The target is a type II toxin-antitoxin system RelE/ParE family toxin from Bryobacterales.

Target sequence: MTRKVAYQGAVFAIAFAREQCGAYPGCEFFDGLAQLDKAKLMALFRIAGDHGKFFNPEKFGDLRGGLFEFKSFHIRMPFAYAKNERGLILITHGFIKKKAKTPKEEIARAWRIYEEDQAQTKLTIVGKTKR

Starting nanobody, numbered sequentially along the chain: QVQLQESGGGLVQSGGSLRLSCAASRNINSLYAIGWYRQAPGNQRELVASIFNRVKIEYVDSVKGRFTISRDIAENTVYLQMNSLNPEDTAVYYCKGSLIARGELTNYWGKGTQVTVSS

Modelled complex:
């Protein structure tokens, strides 16, 4: 199981979640951003990675249920803590916000990607398990 | 690549102690994280104890005060000292290492060692 790392901080590593198909939607979205937008989001990754605290609601959103998001202008990148891996934050994807509230479809997409990534960490029980 | 080899599992009576060892094929200080997971029959694999960011240690609540994770850098080995064992600690114990290199985080697992605690 391999993940692409956005930033290795003092408290958390910030990485991109992997879909079951092997894609990294958050990484693909981030790589497609203009350089200024990348720099702004990287500053947020450093704050989360080095401090592990989210004090500014203009930069960090709480989407409830353990889902959060990085916010920069209209850009949103949902993230969650890895459940069984201490010191790891997983970015699921990115999108451009067009309305005041984060669409329910983007929240559902975030949880799908997160759960696909987490399911791959459970695949260390090589395919002969009868459970 | 990282190879991990566990040892020290076995059968022990309730209230007893065991020490598990995990030998690593590379400098354990180069790993982002190294630690212990366990899996009982019918359960998902769960974190037991981890050393991450070189110095941070966390335990699952059920083992706090009974289990101690430690390392020997010269031997490239991580230990799990398990005291006051009870039957609920019966599981296969796995060593897990995480390496961050070239912008990638990769997980490595040992083969596991059986720990059985009889009442």

All structures and binding outcomes here are computed predictions, not laboratory measurements.

## Round 1: Phe52Asn

Suppose Phe52Asn is introduced into the binder's CDR2. What happens to binding?

Prediction: It probably weakens sharply. Phe52 rests against target Arg86 and Gly87, whereas the smaller, polar asparagine only grazes Arg86. Binder Asn53 also loses its hydrogen bond to the target's Val11 backbone. New contacts elsewhere apparently cannot replace a broad ring covering this loop. The starting nanobody remains the working design.

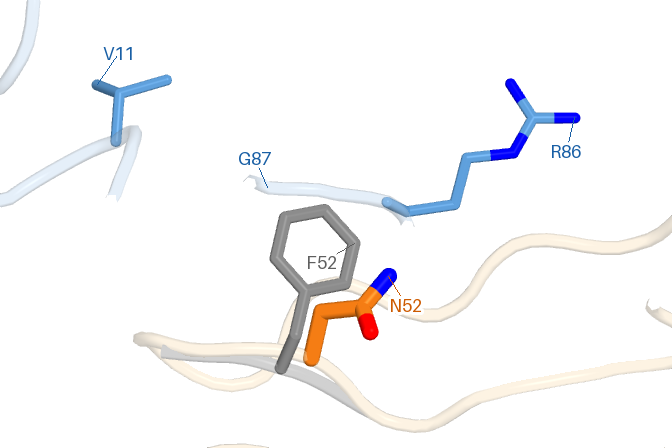
Phe52Asn, with the old side chain in gray, the new one in orange, and target Val11, Arg86 and Gly87 in blue. Throughout, dashed lines are the polar contacts of just the one model drawn; the discussion ignores those that don't recur across predictions.

## Round 2: Tyr32Phe

Where does Tyr32Phe, in CDR1, stand relative to the working design?

Prediction: About level, so it is not kept. Tyr32 lies against target Gln8 and Ala13 and hydrogen-bonds to the backbone of Ala13 and Gly87. Phenylalanine lacks the hydroxyl for those bonds but sits against Ala13 and Gly87, suggesting that the ring matters more than the hydroxyl.

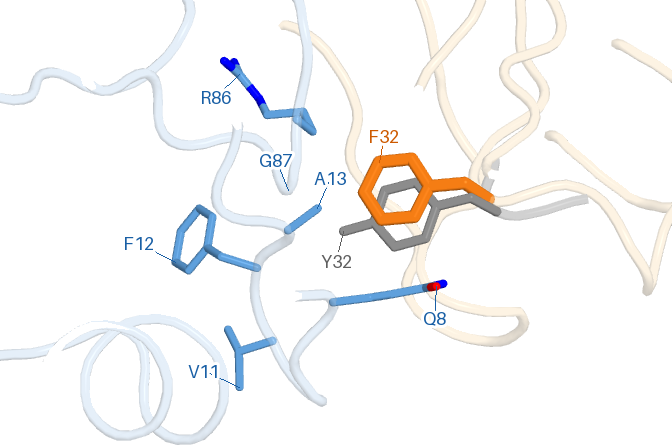
Tyr32Phe beside target Gln8, Ala13 and Gly87.

## Round 3: Glu104Ser and Asn107Ser

Is a variant with Glu104Ser and Asn107Ser in CDR3 worse at binding than the working design?

Prediction: Yes, far worse, and both are dropped. Binder Glu104 touches target Thr2, while binder Asn107 hydrogen-bonds to target Glu85 and, backbone to backbone, to Met1. Serines may be too short to preserve the side-chain contacts, but the variant cannot be placed reliably, and neither change can be singled out.

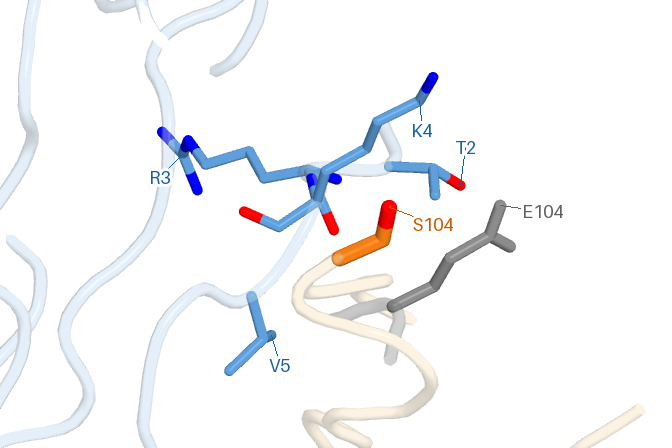
Glu104Ser, overlaid on the earlier design's pose, near target Thr2, Arg3 and Lys4.

## Round 4: Lys56Arg

Is Lys56Arg, in CDR2, favourable or unfavourable for binding?

Prediction: Strongly unfavourable, so lysine stays. Lys56 only brushes target Ala10 and Val11, yet with arginine, which keeps the positive charge, the complex has no dependable arrangement. The contacts do not explain so large a loss.

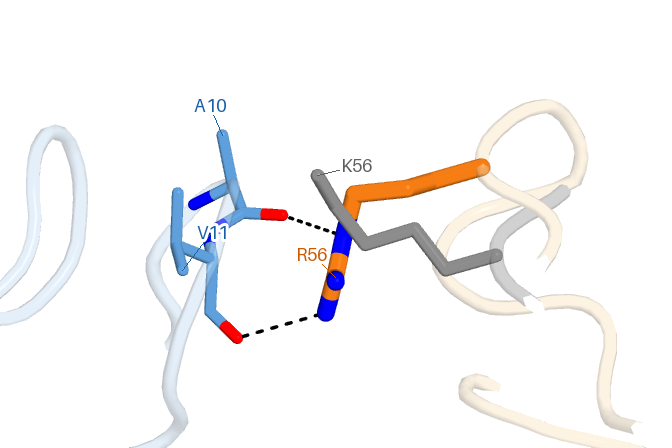
Lys56Arg beside target Ala10 and Val11.

## Round 5: Ile100Trp

Suppose CDR3 receives Ile100Trp. How does binding respond?

Prediction: It likely falls steeply, and the change is discarded. Ile100 leans on Gln8 in a target strand. The much larger tryptophan may not fit there, though the variant's position is too uncertain to show a clash.

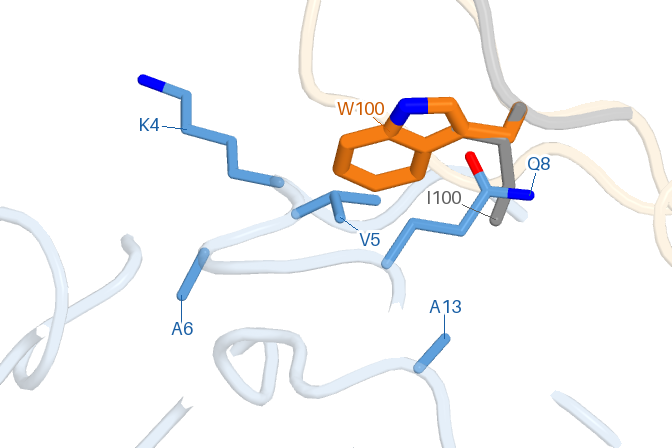
Ile100Trp, overlaid on the earlier design's pose, near target Val5, Gln8 and Ala13.

## Round 6: Glu58Asp

How does Glu58Asp, in CDR2, compare with the working design?

Prediction: It comes out ahead, and Asp58 joins the working design. Both acids lie against target Arg86 and form a salt bridge with it. Aspartate is one carbon shorter and may hold that charge pair with less flexibility to give up, but the contacts themselves do not explain the gain.

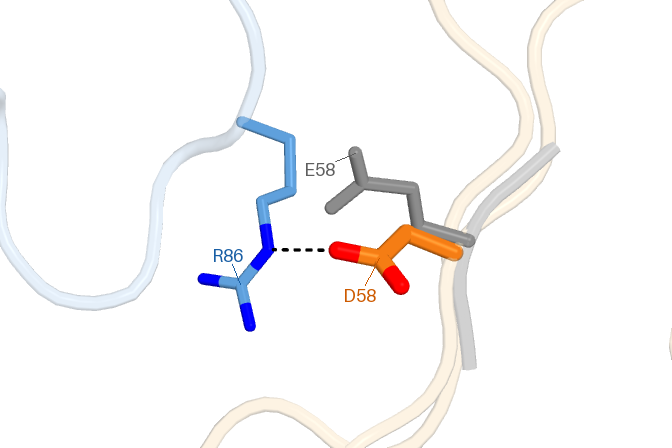
Glu58Asp beside target Arg86.

## Round 7: Asn107Asp

Does Asn107Asp, in CDR3, bind worse than the working design?

Prediction: No, it is roughly equivalent, and is not adopted. The backbone bond to target Met1 persists. Aspartate gains a salt bridge with target Arg3, but trades a hydrogen bond to target Glu85 for a close approach of two negative charges. These effects may cancel, even with new hydrogen bonds from binder Gln39 and Leu47 to target Thr124 and Asn84, respectively.

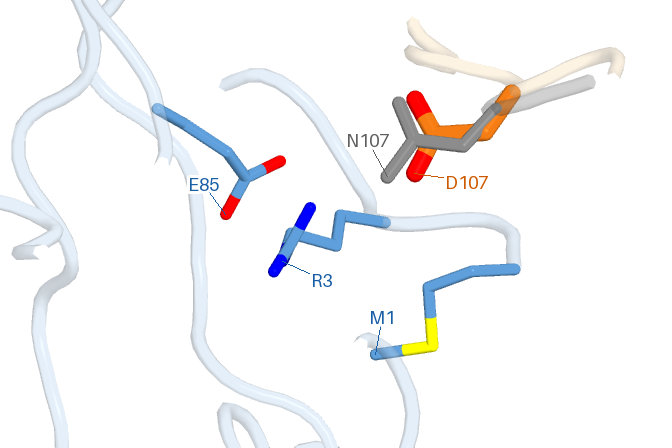
Asn107Asp among target Met1, Arg3 and Glu85.

## Round 8: Ile100Tyr and Leu105Phe

Are Ile100Tyr and Leu105Phe, together in CDR3, favourable or unfavourable?

Prediction: Very unfavourable, and neither is kept. Binder Ile100 contacts target Gln8, and the binder's Leu105 backbone pairs with that of target Arg3. Two aromatic rings might crowd these target strands, but the variant gives no trustworthy structure, and either change could be responsible.

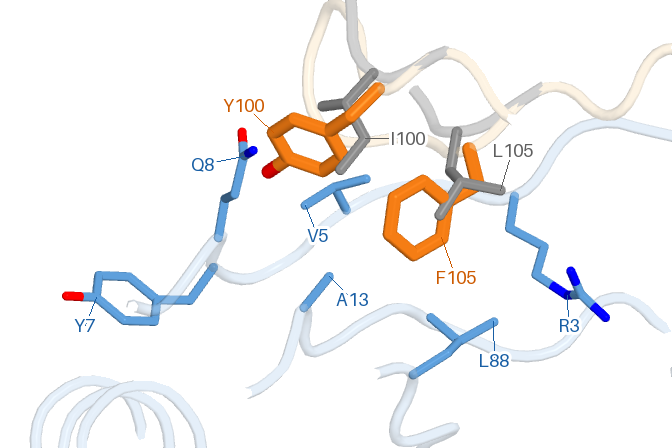
Ile100Tyr and Leu105Phe, overlaid on the earlier design's pose, near target Arg3, Gln8 and Leu88.

## Round 9: Tyr32Phe

Suppose Tyr32Phe is made with Asp58 now in the binder. What happens to binding?

Prediction: Probably very little, so tyrosine stays. The ring keeps its contact with target Ala13 and Gly87, while losing the hydrogen bonds to their backbones and its touch on Gln8. Binder Ile100 picks up target Val5. Again the hydroxyl looks dispensable.

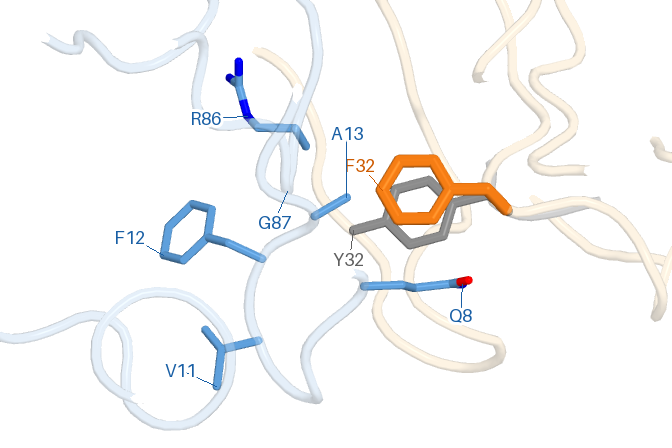
Tyr32Phe with target Gln8, Ala13 and Gly87.

## Round 10: Tyr32Trp and Asn107Asp

Where does a variant with Tyr32Trp and Asn107Asp stand against the working design?

Prediction: Ahead, and both changes are carried forward. Trp32 covers target Ala13 and Gly87 without tyrosine's hydrogen bonds or Gln8 contact. Binder Asp107 keeps the backbone bond to target Met1, also rests against that residue, and forms a salt bridge with Arg3, though close to Glu85. The binder's Leu47 backbone gains a bond to target Asn84.

Since Asn107Asp alone looks neutral, the gain seems to need tryptophan, by itself or together with aspartate. Its broader ring may suit a patch of small residues.

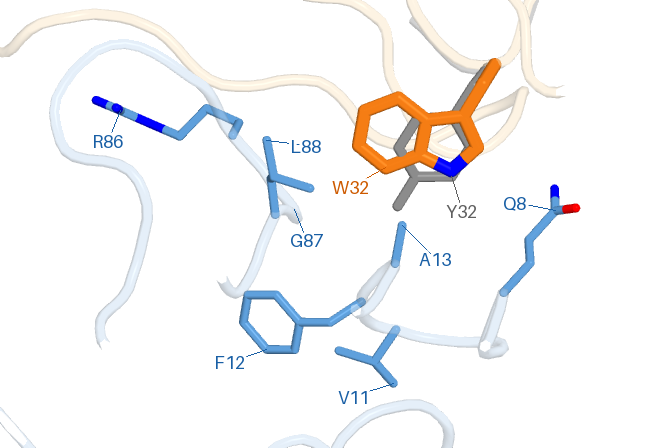
Tyr32Trp beside target Gln8, Ala13 and Gly87.

## Round 11: Lys56Pro

Is the CDR2 variant Lys56Pro worse at binding than the working design?

Prediction: Yes, and it is set aside. In the working design, Lys56 hydrogen-bonds to the backbone of target Ala10. Proline cannot donate that bond and makes no lasting contact. The binder shifts, with its Trp32 leaving target Gly87 for Gln8 and Phe12. The lost bond or proline's rigid backbone could be the cause.

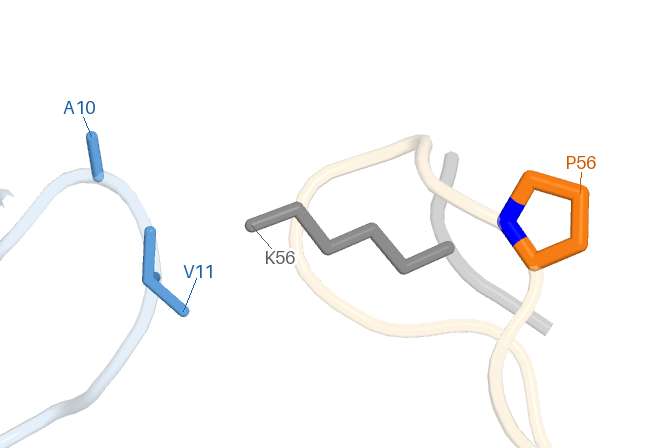
Lys56Pro near target Ala10 and Val11.

## Round 12: Ile28Val

Is Ile28Val, in CDR1, favourable or unfavourable?

Prediction: Neither; it looks neutral and is not kept. Neither side chain stays in contact with the target, so removing a carbon plausibly matters little. Binder Trp32 gains contact with target Gln8, to no evident benefit.

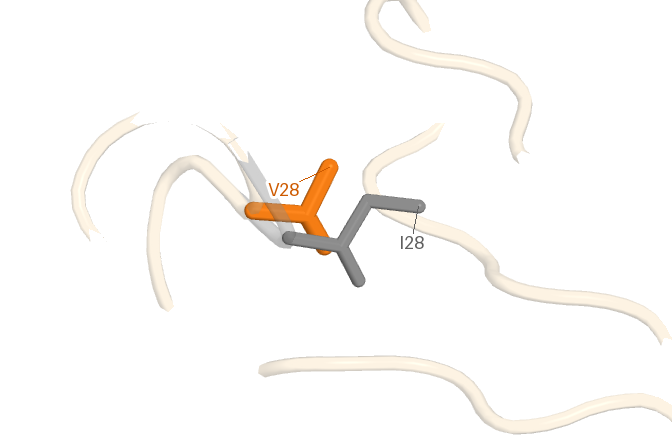
Ile28Val, with no target residue near enough to draw.

## Round 13: Ala33Thr

Suppose Ala33Thr is introduced into CDR1. What becomes of binding?

Prediction: It likely stays about the same, and alanine remains. Ala33 has no persistent target contact, and threonine only skims target Arg86. Binder Trp32 swaps packing against target Gly87 for a hydrogen bond to its backbone and reaches Phe12, while binder Lys56 loses its bond to target Ala10. These small adjustments may balance.

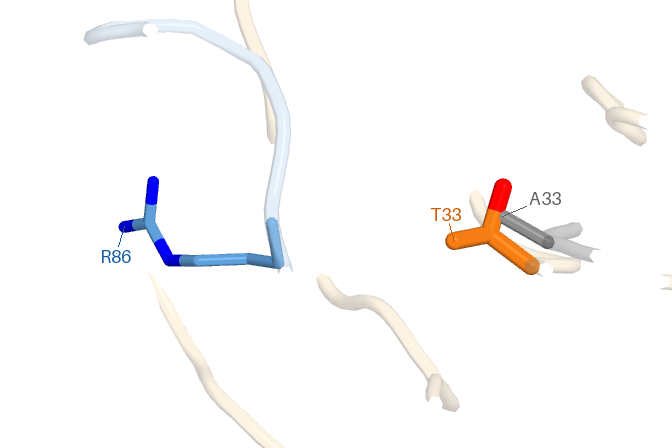
Ala33Thr near target Arg86.

## Round 14: Trp32Phe and Lys56Ile

Where do Trp32Phe and Lys56Ile together place the binder relative to the working design?

Prediction: Behind it, so both are dropped. Phe32 meets target Ala13 and Gly87 as tryptophan does, with a smaller ring. Nonpolar Ile56 gives up the bond to target Ala10 and settles against Arg86. Binder Leu47 loses its contacts with target Arg86 and Asn84, and binder Phe52 exchanges target Gly87 for Glu85. Either change could account for the decline.

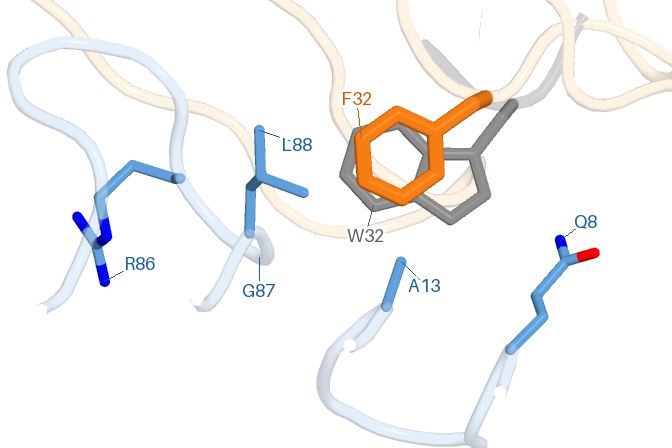
Trp32Phe beside target Ala13, Arg86 and Gly87.

## Round 15: Trp32Phe and Phe52Asn

Does combining Trp32Phe with Phe52Asn make binding worse?

Prediction: Yes, and the working design stands. Phe32 retains contact with target Ala13 and Gly87, but binder Asn52 scarcely reaches the target's Arg86 and Gly87, which Phe52 covers. Binder Asn53 and Lys56 both lose their bonds to the target's Ala10 backbone. Round 1 makes Phe52Asn a likely contributor, though Trp32Phe may share the cost.

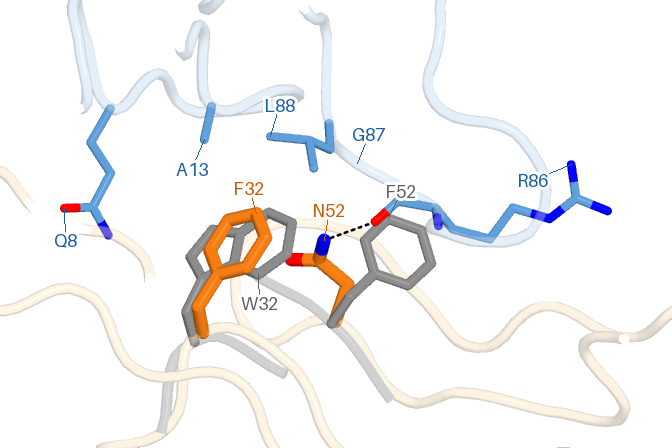
Trp32Phe and Phe52Asn with target Ala13, Arg86 and Gly87.

## Round 16: Leu105Asn

Is Leu105Asn, in CDR3, favourable or unfavourable for binding?

Prediction: Highly unfavourable, so leucine stays. Leu105 pairs its backbone with that of target Arg3 and nestles against target Leu88. Asparagine could in principle keep the backbone bond, but is a poor partner for a hydrophobic side chain. This is an inference, since the variant's placement is unresolved.

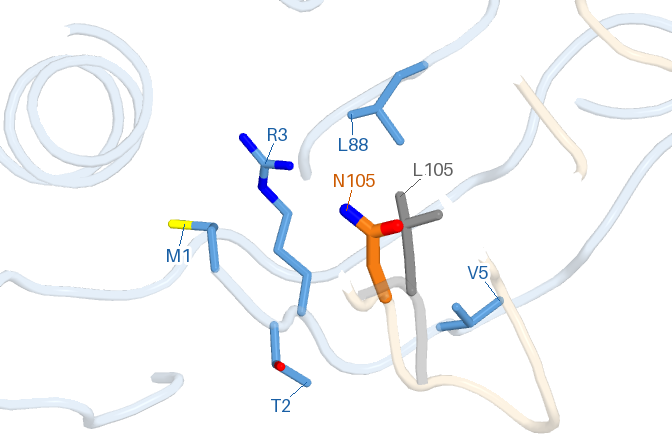
Leu105Asn, overlaid on the earlier design's pose, near target Arg3, Val5 and Leu88.

## Round 17: Phe52Gln and Gly103Asn

Suppose Phe52Gln in CDR2 is paired with Gly103Asn in CDR3. What happens to binding?

Prediction: It probably weakens, and neither is kept. Gln52 hydrogen-bonds to the target's Val11 backbone instead of covering Arg86 and Gly87. Binder Asp58 loses its salt bridge to target Arg86, and binder Lys56 its bond to target Ala10. Asn103 preserves glycine's backbone bond to target Val5. The contacts point toward the missing ring, though the two changes are not separated.

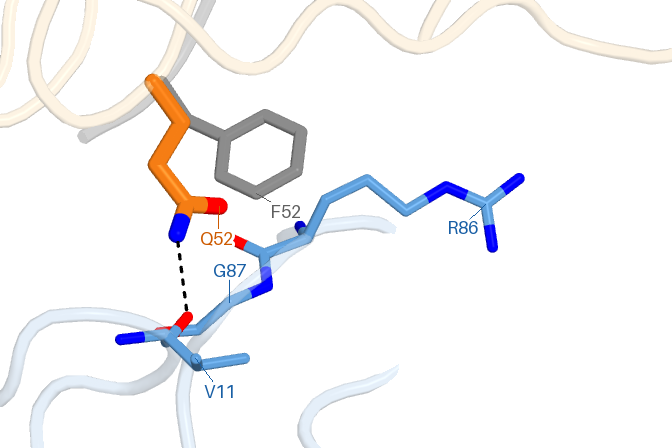
Phe52Gln beside target Val11, Arg86 and Gly87.

## Which design comes out on top?

The round 10 design, carrying Tyr32Trp, Glu58Asp and Asn107Asp, is predicted to bind better than the start, and its interface is modelled with confidence.

Final sequence: QVQLQESGGGLVQSGGSLRLSCAASRNINSLWAIGWYRQAPGNQRELVASIFNRVKIDYVDSVKGRFTISRDIAENTVYLQMNSLNPEDTAVYYCKGSLIARGELTDYWGKGTQVTVSS

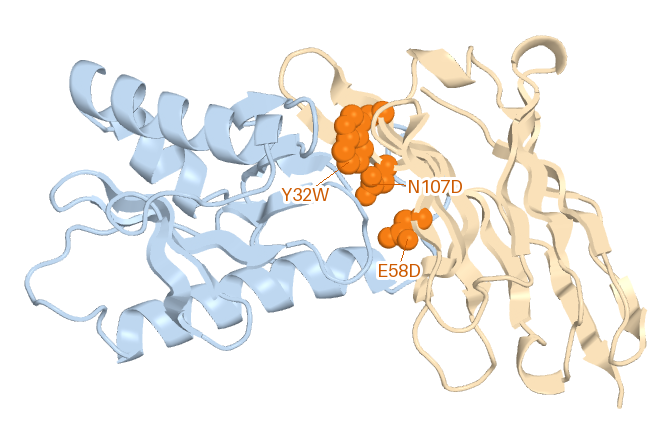
The whole final complex, with the target in pale blue, the binder in pale orange and the side chains that differ from the start as orange spheres.

## What does this target want from a binder?

At the target loop from Asn84 to Gly87, the predictions favour aromatic cover and complementary charge. Binder Phe52 lies over target Arg86 and Gly87, and binder Trp32 spans target Gly87 and Ala13, where a tyrosine hydroxyl seems unnecessary. Aspartate is preferred to glutamate at binder position 58, opposite target Arg86. Binder Tyr37, Leu47 and Lys96 also hold this loop in the model, but are untested.

Along the target's N-terminal stretch, the predictions favour backbone pairing through binder positions 103, 105 and 107, with aliphatic Ile100 and Leu105 alongside. Binder Asp107 reaches target Arg3, but is part of a predicted gain only with Trp32. Near target Ala10, lysine fares best of the residues tried at binder position 56.

In the binder, the predictions argue against polar amides at 52 or 105, bulky rings at 100 (alone or paired with one at 105), serines at both 104 and 107, and even a conservative arginine at 56. Small changes at 28 and 33, which hardly meet the target, offer no expected gain.